The target is a YdhG-like domain-containing protein, and the sequence used here may represent just one of its domains. Its binding site spans several β-strands and the adjoining loops, where aromatic side chains lie among charged ones. All structures and outcomes below are computational predictions, and none comes from an assay.

Target sequence: MPRGSRPAASTVSAMSDATTHPSDWRSELLDQLRALIVEALPEVVEEVKWRKPSNPAGVAAWSLNGLICTGETYKDKVKLTFAKGASLDDPAGLFNGSLDAKTRRAIDLHNGDTIDPDAFRNLVRAAAELN

Starting binder, an 87-residue miniprotein: MRLEVKVIVSLKMPNARAIARMIRRIISEKARKYGFDASFEFYFDRKAEKHYVKVIANGEVMVGENISEDEILIFLDRVADRSKESA

Structure prediction before any mutation:
């Protein structure tokens, strides 16, 4: 059996990062999380916050009668922060960041991480009920 | 870590000084909890045509008309996290 190999990849690293889009596993994961949020809360309002000239992409924020959560990408992770996460039951153990905060909690997801869609939708619904 | 905060408030805001004091209180309290040394500069924008508040902390920017305490706290988490990325 011949060994399978990638085509001799013309890896144009500058082109994949600089010319086309921020689209990568982080953007794809954030898009999946966005879809779950909208599914859980069809009336949710999404806006982009904290834009600046050097980073016009900003931070996604979801609100329904108050802030529910924010979402953004980091170098090696996607972070969601739930404004009132400390007041939520988290039976699936989704929160893994900001654990010492008085009110907020965060979910950090790294490359290859997945999230239980039912658990996440339930958490989002519960957050909206606190507003 | 050193937290350098600039707050700019539109003079169209009816309570510009009270808003600035509220922001300083919230950020100061949370900076102390995080162990940050915070310093503040305040500016009131006389030429503003709209209501707005802008907070700049270590190069990160927050702008809005109605900035809640929840939003400020999440923003400060972001400032701290971005500082760790540059270290």
């Amino acid at each position: 059996m011949p060994r399978g190999s990638r085509p001799a990849a013309s890896t144009v690293s500058a082109m994949s990062d600089a010319t086309t889009h921020p689209s990568d596993w982080r953007s794809e994961l954030l898009d999946q999380l966005r879809a779950l949020i909208v599914e859980a809360l069809p009336e949710v309002v999404e806006e982009v916050k904290w834009r600046k000239p050097s980073n016009p992409a900003g931070v996604a924020a979801w609100s329904l009668n108050g802030l529910i959560c924010t979402g953004e990408t980091y170098k090696d992770k996607v972070k969601l922060t739930f404004a009132k996460g400390a007041s939520l039951d988290d039976p699936a153990g989704l929160f893994n960041g900001s654990l010492d905060a008085k009110t907020r909690r965060a979910i950090d997801l790294h490359n290859g991480d997945t999230i239980d869609p039912d658990a996440f939708r339930n958490l989002v619904r519960a957050a909206a009920e606190l507003n | 870590m050193r937290l350098e905060v600039k707050v700019i408030v539109s003079l169209k805001m009816p309570n510009a000084r009270a808003i600035a004091r509220m922001i300083r209180r919230i950020i100061s309290e949370k900076a102390r909890k995080y162990g940050f040394d915070a310093s503040f500069e305040f500016y009131f924008d006389r030429k503003a045509e709209k209501h707005y508040v802008k907070v700049i902390a270590n190069g990160e920017v927050m702008v809005g008309e109605n900035i809640s305490e929840d939003e400020i706290l999440i923003f400060l988490d972001r400032v701290a996290d971005r500082s760790k990325e540059s270290a």

The binder meets the site mainly through its second helix. Its E71, I74, F75 and R78 gather around target W50, joined by M62 from the fourth strand. Salt bridges link binder E60 to target K52, binder E71 to target K49, binder D77 to target R104, binder D81 to target K79, and binder R78 and R82 to target E72.

Every edit is made in the binder. Each variant is compared with the baseline, the best design up to that point, which is initially the starting binder.

The R82F variant is predicted to bind much less strongly than the baseline. Binder R82, on the second helix, forms a salt bridge with target E72, hydrogen-bonds to the backbone of target T73 and rests against target Y74. Phenylalanine could in principle lie against a tyrosine, but it offers neither charge nor a hydrogen-bond donor. The variant cannot be placed reliably on the target, so this explanation is an inference from the old contacts.

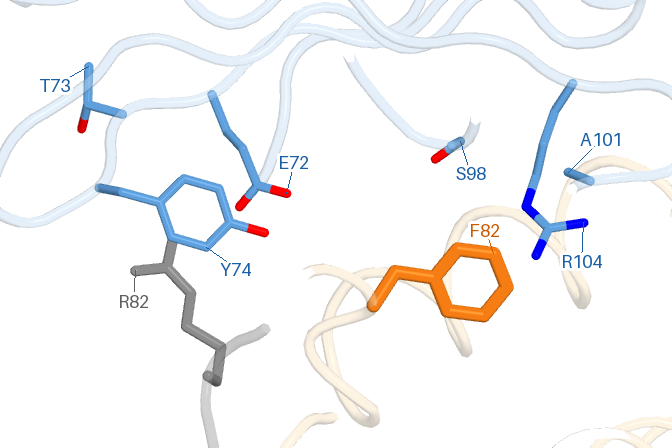
R82F overlaid on the earlier pose near target E72, T73 and Y74, with the old side chain gray, the new one orange and target residues blue. Each close-up shows one of several predicted models, with close polar atoms joined by dashes; a bond that most other predictions lack is treated as absent in the text.

For R78E, the predicted outcome is a large loss of affinity. One helical turn from R82, binder R78 lies against target W50 and V59 and pairs with target E72. Glutamate is shorter and would bring a negative charge toward that acidic partner. No dependable pose emerges, but repulsion and lost packing are both plausible causes.

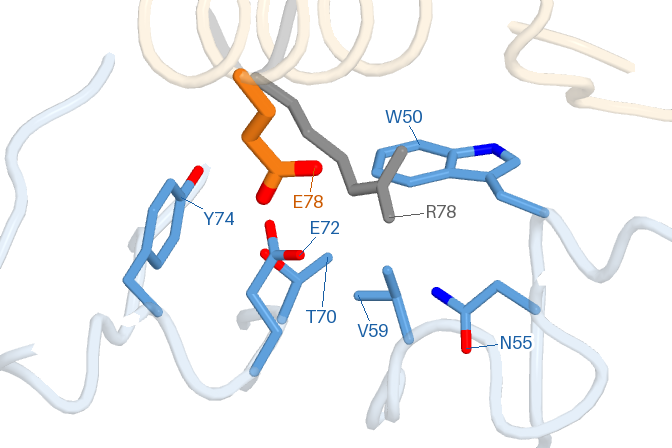
R78E overlaid on the earlier pose, with target W50, V59 and E72.

E60S, F75L and D77G, applied together, yield a far looser predicted binder with an uncertain placement. The edits remove the acids that pair with target K52 and R104, along with an aromatic ring that touches target W50. Glycine also tends to destabilize a helix. Any of these could contribute, and this variant cannot separate them.

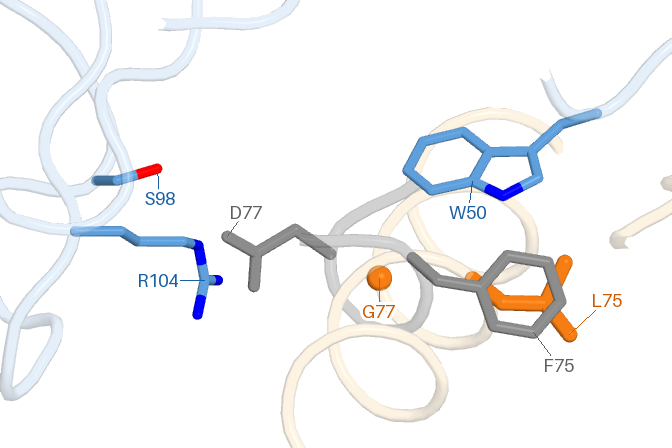
D77G and F75L, with target W50, S98 and R104.

Built from the same baseline, the E60N variant is predicted to be much the weaker binder. Binder E60 reaches from the fourth strand to form a salt bridge with target K52. Asparagine remains polar but is shorter and uncharged. Its own contacts are unresolved, though the result suggests that polarity alone cannot replace the ion pair.

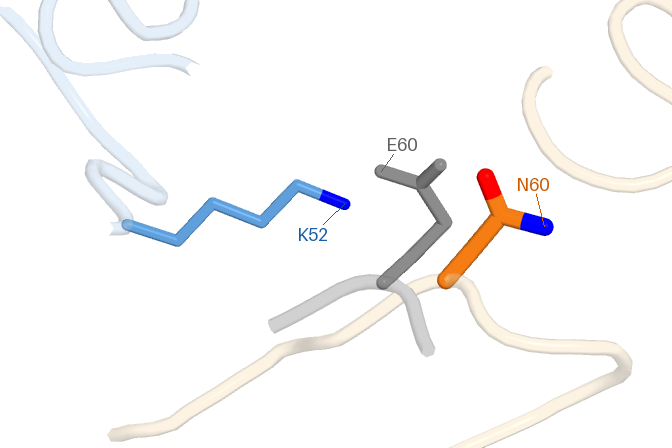
E60N, with target K52.

Once M62R is introduced, the predicted interaction weakens, and the binder has no well-defined position. Binder M62 supplies a flexible, nonpolar contact with target W50. Arginine can lie against tryptophan, but here it would add a positive charge near target K52, and it may suit the spot less well than methionine.

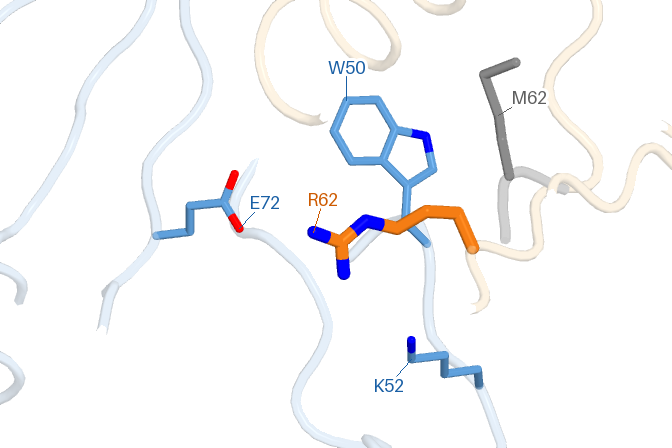
M62R overlaid on the earlier pose, with target W50, K52 and E72.

The M62F variant is also expected to bind less strongly than the baseline. Phenylalanine preserves the nonpolar character of the side chain facing target W50, yet gives no trustworthy pose. Since a charged and an aromatic replacement both fall short, the slim, adaptable shape of methionine may matter as well as its hydrophobicity.

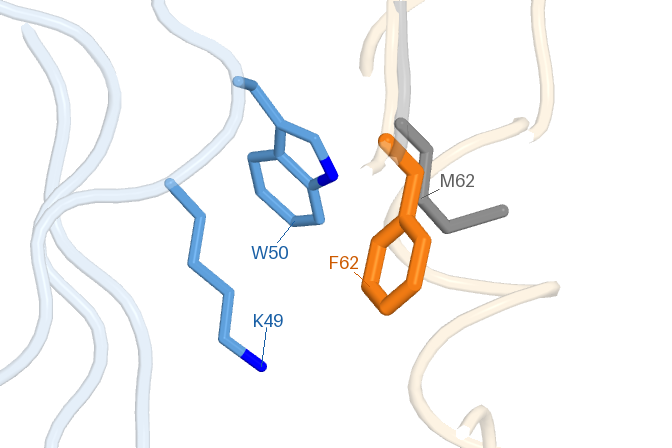
M62F, with target K49 and W50.

With R82N, the prediction is a large loss of affinity. Unlike phenylalanine, asparagine can donate hydrogen bonds, but it is neutral and much shorter than arginine. The complex is too uncertain to show its contacts; it probably cannot span target E72, T73 and Y74 as binder R82 does.

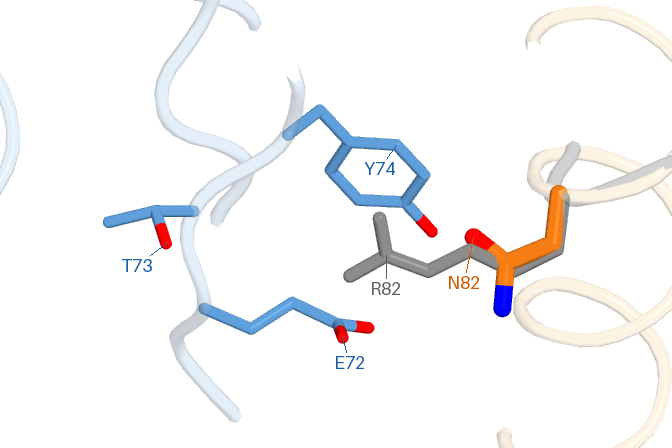
R82N overlaid on the earlier pose, with target E72, T73 and Y74.

E85K yields a looser predicted binder, with no settled placement. Near the end of the second helix, binder E85 touches target Y74 and K75 and hydrogen-bonds to the K75 backbone. Lysine cannot accept a hydrogen bond as a carboxylate does, and it would set one positive side chain beside another, which may account for the decline.

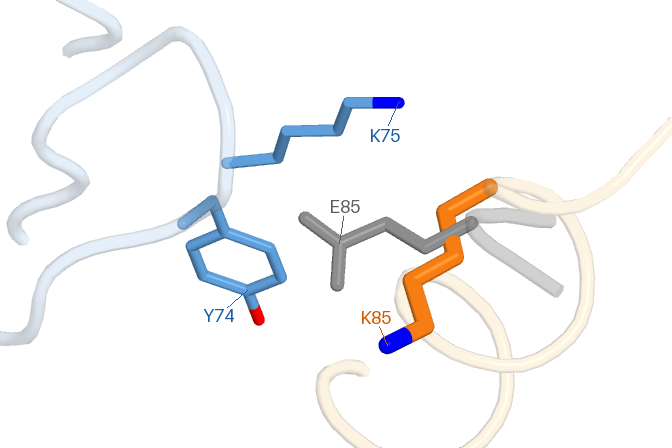
E85K overlaid on the earlier pose, with target Y74 and K75.

The R82V variant is, by prediction, a far weaker binder than the baseline, and its pose is doubtful. Valine is short, nonpolar and poorly suited to helices. Aromatic, polar and aliphatic replacements have now all fared badly here, which points to arginine's combination of reach, charge and hydrogen bonding toward target E72 and T73.

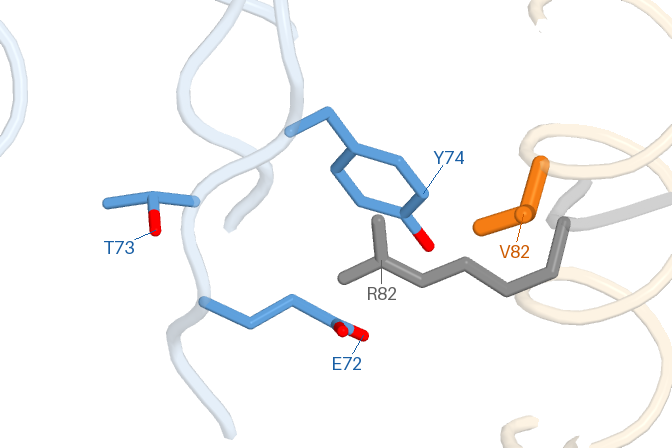
R82V, with target E72, T73 and Y74.

When E60D is introduced, the computed interaction weakens, though less sharply than with E60N. Aspartate keeps the negative charge but is one methylene shorter than glutamate. Without a reliable pose, the fate of the salt bridge to target K52 is unknown. Still, the two variants together suggest that both charge and length count.

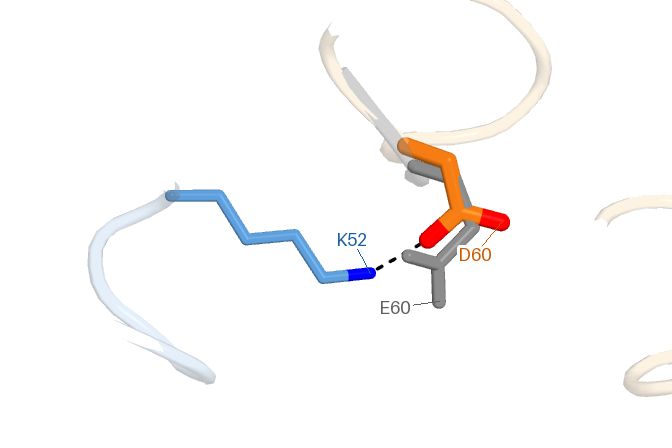
E60D, with target K52.

The V63M variant is predicted to bind less strongly than the baseline. Binder V63, on the fourth strand, makes no persistent contact with the target, and the variant's placement is unclear, so contacts do not explain the result. Replacing a strand-favoring valine might disturb the structure that presents binder E60 and M62.

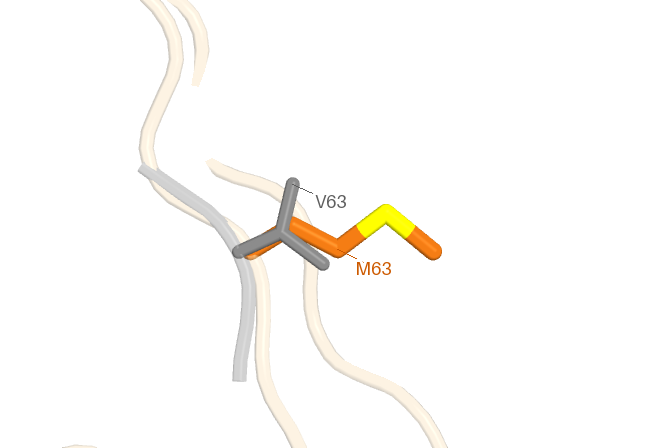
V63M, with no target residue near enough to be drawn.

For F75M, the expected outcome is a loss of affinity, again without a secure pose. Binder F75 sits on the second helix against target W50. Methionine is hydrophobic too, but lacks the broad, rigid face of a ring, which may be what suits the tryptophan from this side.

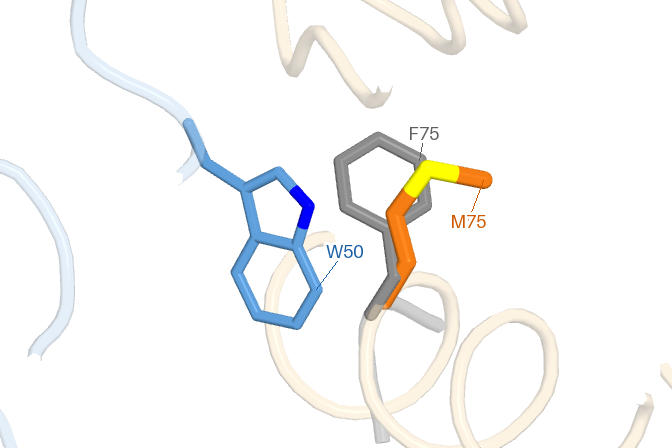
F75M, with target W50.

K33E yields a much tighter predicted binder. On the first helix, binder K33 only grazes target K102, whereas E33 settles against it. The charge reversal probably relieves repulsion between the lysines, although no salt bridge appears at this position. One does form elsewhere, between binder D70 and target K84, suggesting a small adjustment across the interface. K33E is carried forward into the baseline.

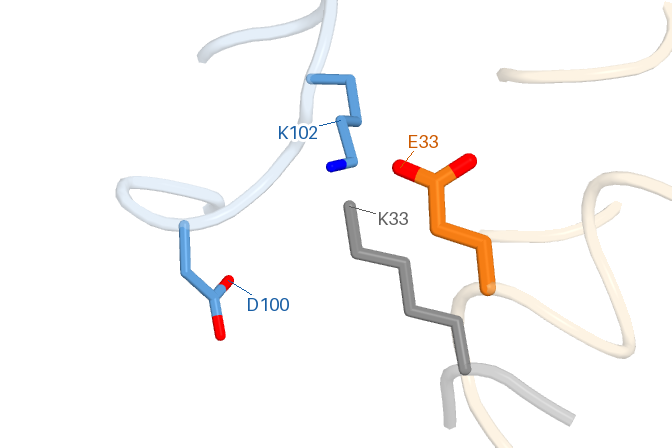
K33E, with target D100 and K102.

The variant combining M62Y, R78K and E85S is predicted to be far weaker than this new baseline, and it cannot be positioned with confidence. Tyrosine puts a ring where phenylalanine was already unfavorable. Lysine keeps the charge that faces target E72 but lacks arginine's flat guanidinium group, while serine may be too short to reach the backbone of target K75. Their separate effects are unknown.

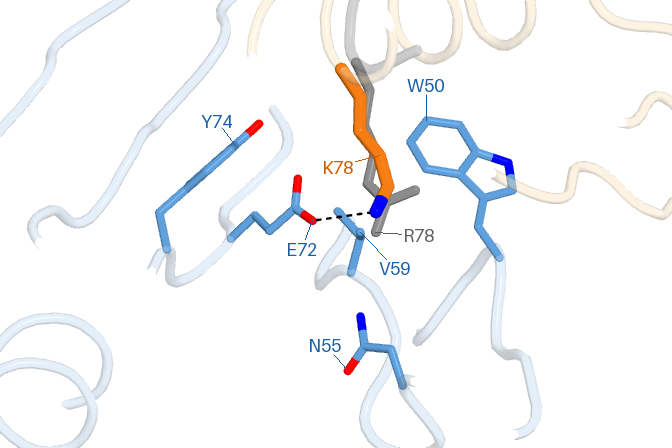
R78K, with target W50, V59 and E72.

Once E71Q, D81R and R82Q are introduced, the predicted interaction weakens greatly and the pose becomes uncertain. The glutamines remove the charges that pair with target K49 and E72. Binder D81, which hydrogen-bonds to target Y74 and pairs with target K79, gives way to a residue likely to repel that lysine. The combined loss of charge complementarity is a reasonable explanation, with no single edit isolated.

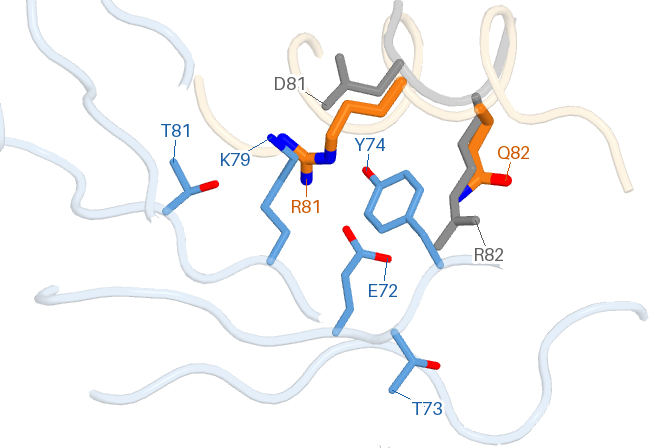
D81R and R82Q overlaid on the earlier pose, with target E72, Y74 and K79.

The S39T variant is modelled as binding less strongly than the baseline. The edit adds a methyl group on the binder's second strand, where neither serine nor threonine keeps up any contact with the target. The contacts leave this result unexplained.

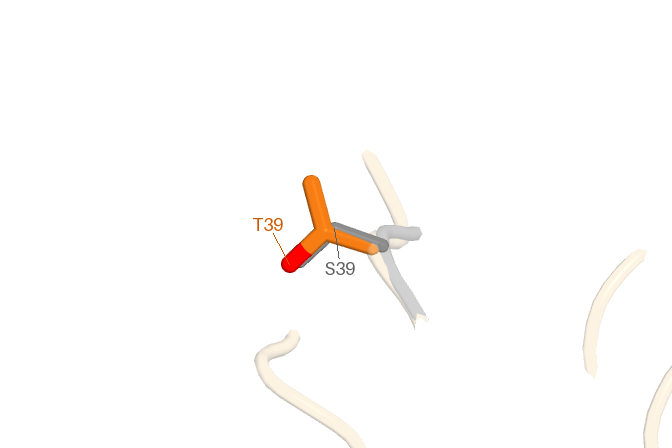
S39T, with no target residue within drawing distance.

For E33K, R78K and D81H together, the predicted outcome is a large loss of affinity. The restored binder K33 leaves target K102 and merely brushes target D100. Binder K78 still touches target W50 and V59 and pairs with target E72, but binder R82 loses its own bridge to E72. Binder H81 stays against target Y74 and hydrogen-bonds to target K77, giving up aspartate's hydrogen bond to Y74 and salt bridge to target K79. Undoing K33E probably contributes, and the rearranged polar network may add to the cost.

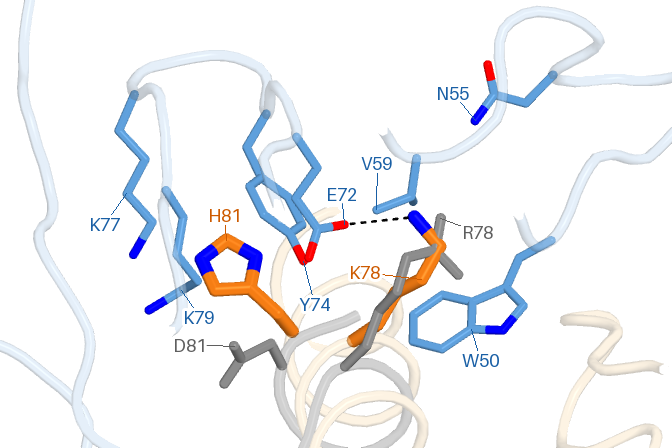
R78K and D81H, with target W50, E72, Y74, K77 and K79.

F75H, R78H and R82L yield a far looser predicted binder, with no credible placement. Histidine puts a smaller, more polar ring beside target W50 at binder position 75. The other edits remove both arginines that pair with target E72, and neither leucine nor a mostly neutral histidine is likely to stand in for them. This agrees with the single edits at these positions, without showing which matters most.

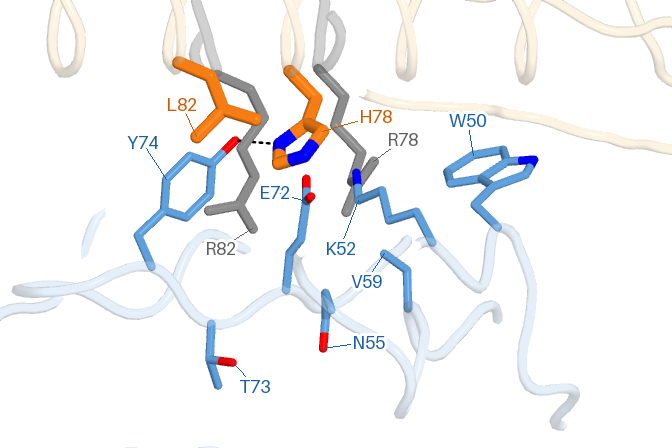
R78H and R82L, with target W50, V59, E72 and Y74.

The variant carrying M13Y, I27V and K30F is predicted to be much the stronger binder. None of the original residues, M13 in a loop or I27 and K30 on the first helix, holds a lasting contact with the target, and neither does Y13 or V27. Binder F30 lightly touches target R104, while binder D77 loses its packing against that arginine but retains the salt bridge. These small shifts do not readily explain so large a gain. Removing a positive charge near target R104 may help, as may changes within the binder's fold, but no edit can be credited alone. All three are kept.

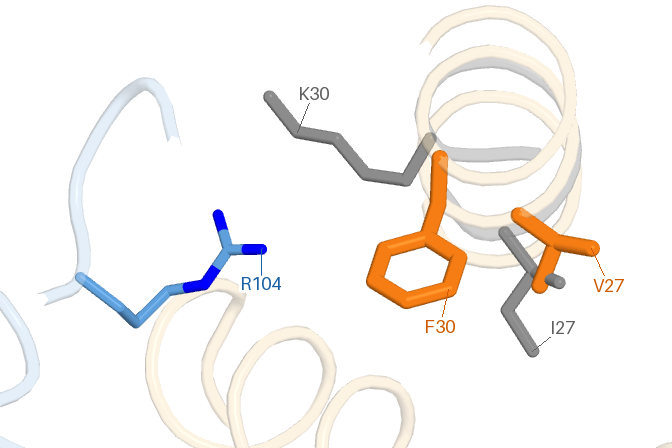
K30F and I27V, with target R104.

This variant is the best design overall. It differs from the starting binder by M13Y, I27V, K30F and K33E, has a confidently modelled interface, and is predicted to bind far more strongly.

Final sequence: MRLEVKVIVSLKYPNARAIARMIRRIVSEFAREYGFDASFEFYFDRKAEKHYVKVIANGEVMVGENISEDEILIFLDRVADRSKESA

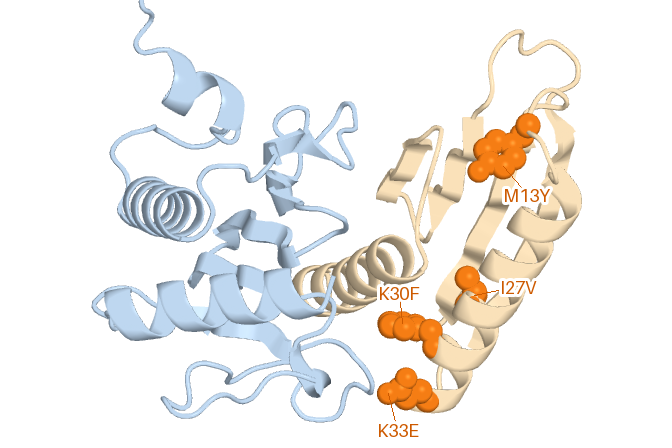
The final complex, with the target pale blue, the binder pale orange and side chains that differ from the start as orange spheres.

The predictions favor a binder whose second helix carries the interface, supported by the fourth strand. Around target W50, they favor a flexible methionine at binder position 62 and a phenylalanine at 75, with I74 completing the nonpolar patch. Toward target E72, they favor arginines at 78 and 82, long enough to combine a salt bridge with packing against neighboring residues. Glutamate is preferred at 60, where it reaches target K52, and at 85, where it meets the backbone of target K75. Binder D70, E71, D77 and D81 pair with target K84, K49, R104 and K79, respectively, although none was tested alone.

The predicted gains come from outside this core: glutamate at binder position 33 beside target K102, and the combination of Y13, V27 and F30. The changes to avoid are placing positive charges opposite the target's lysines, shortening or neutralizing the salt-bridging side chains, and exchanging the residues around target W50 on hydrophobicity alone. Even conservative edits at positions that do not touch the target, such as binder 39 and 63, can lower predicted affinity.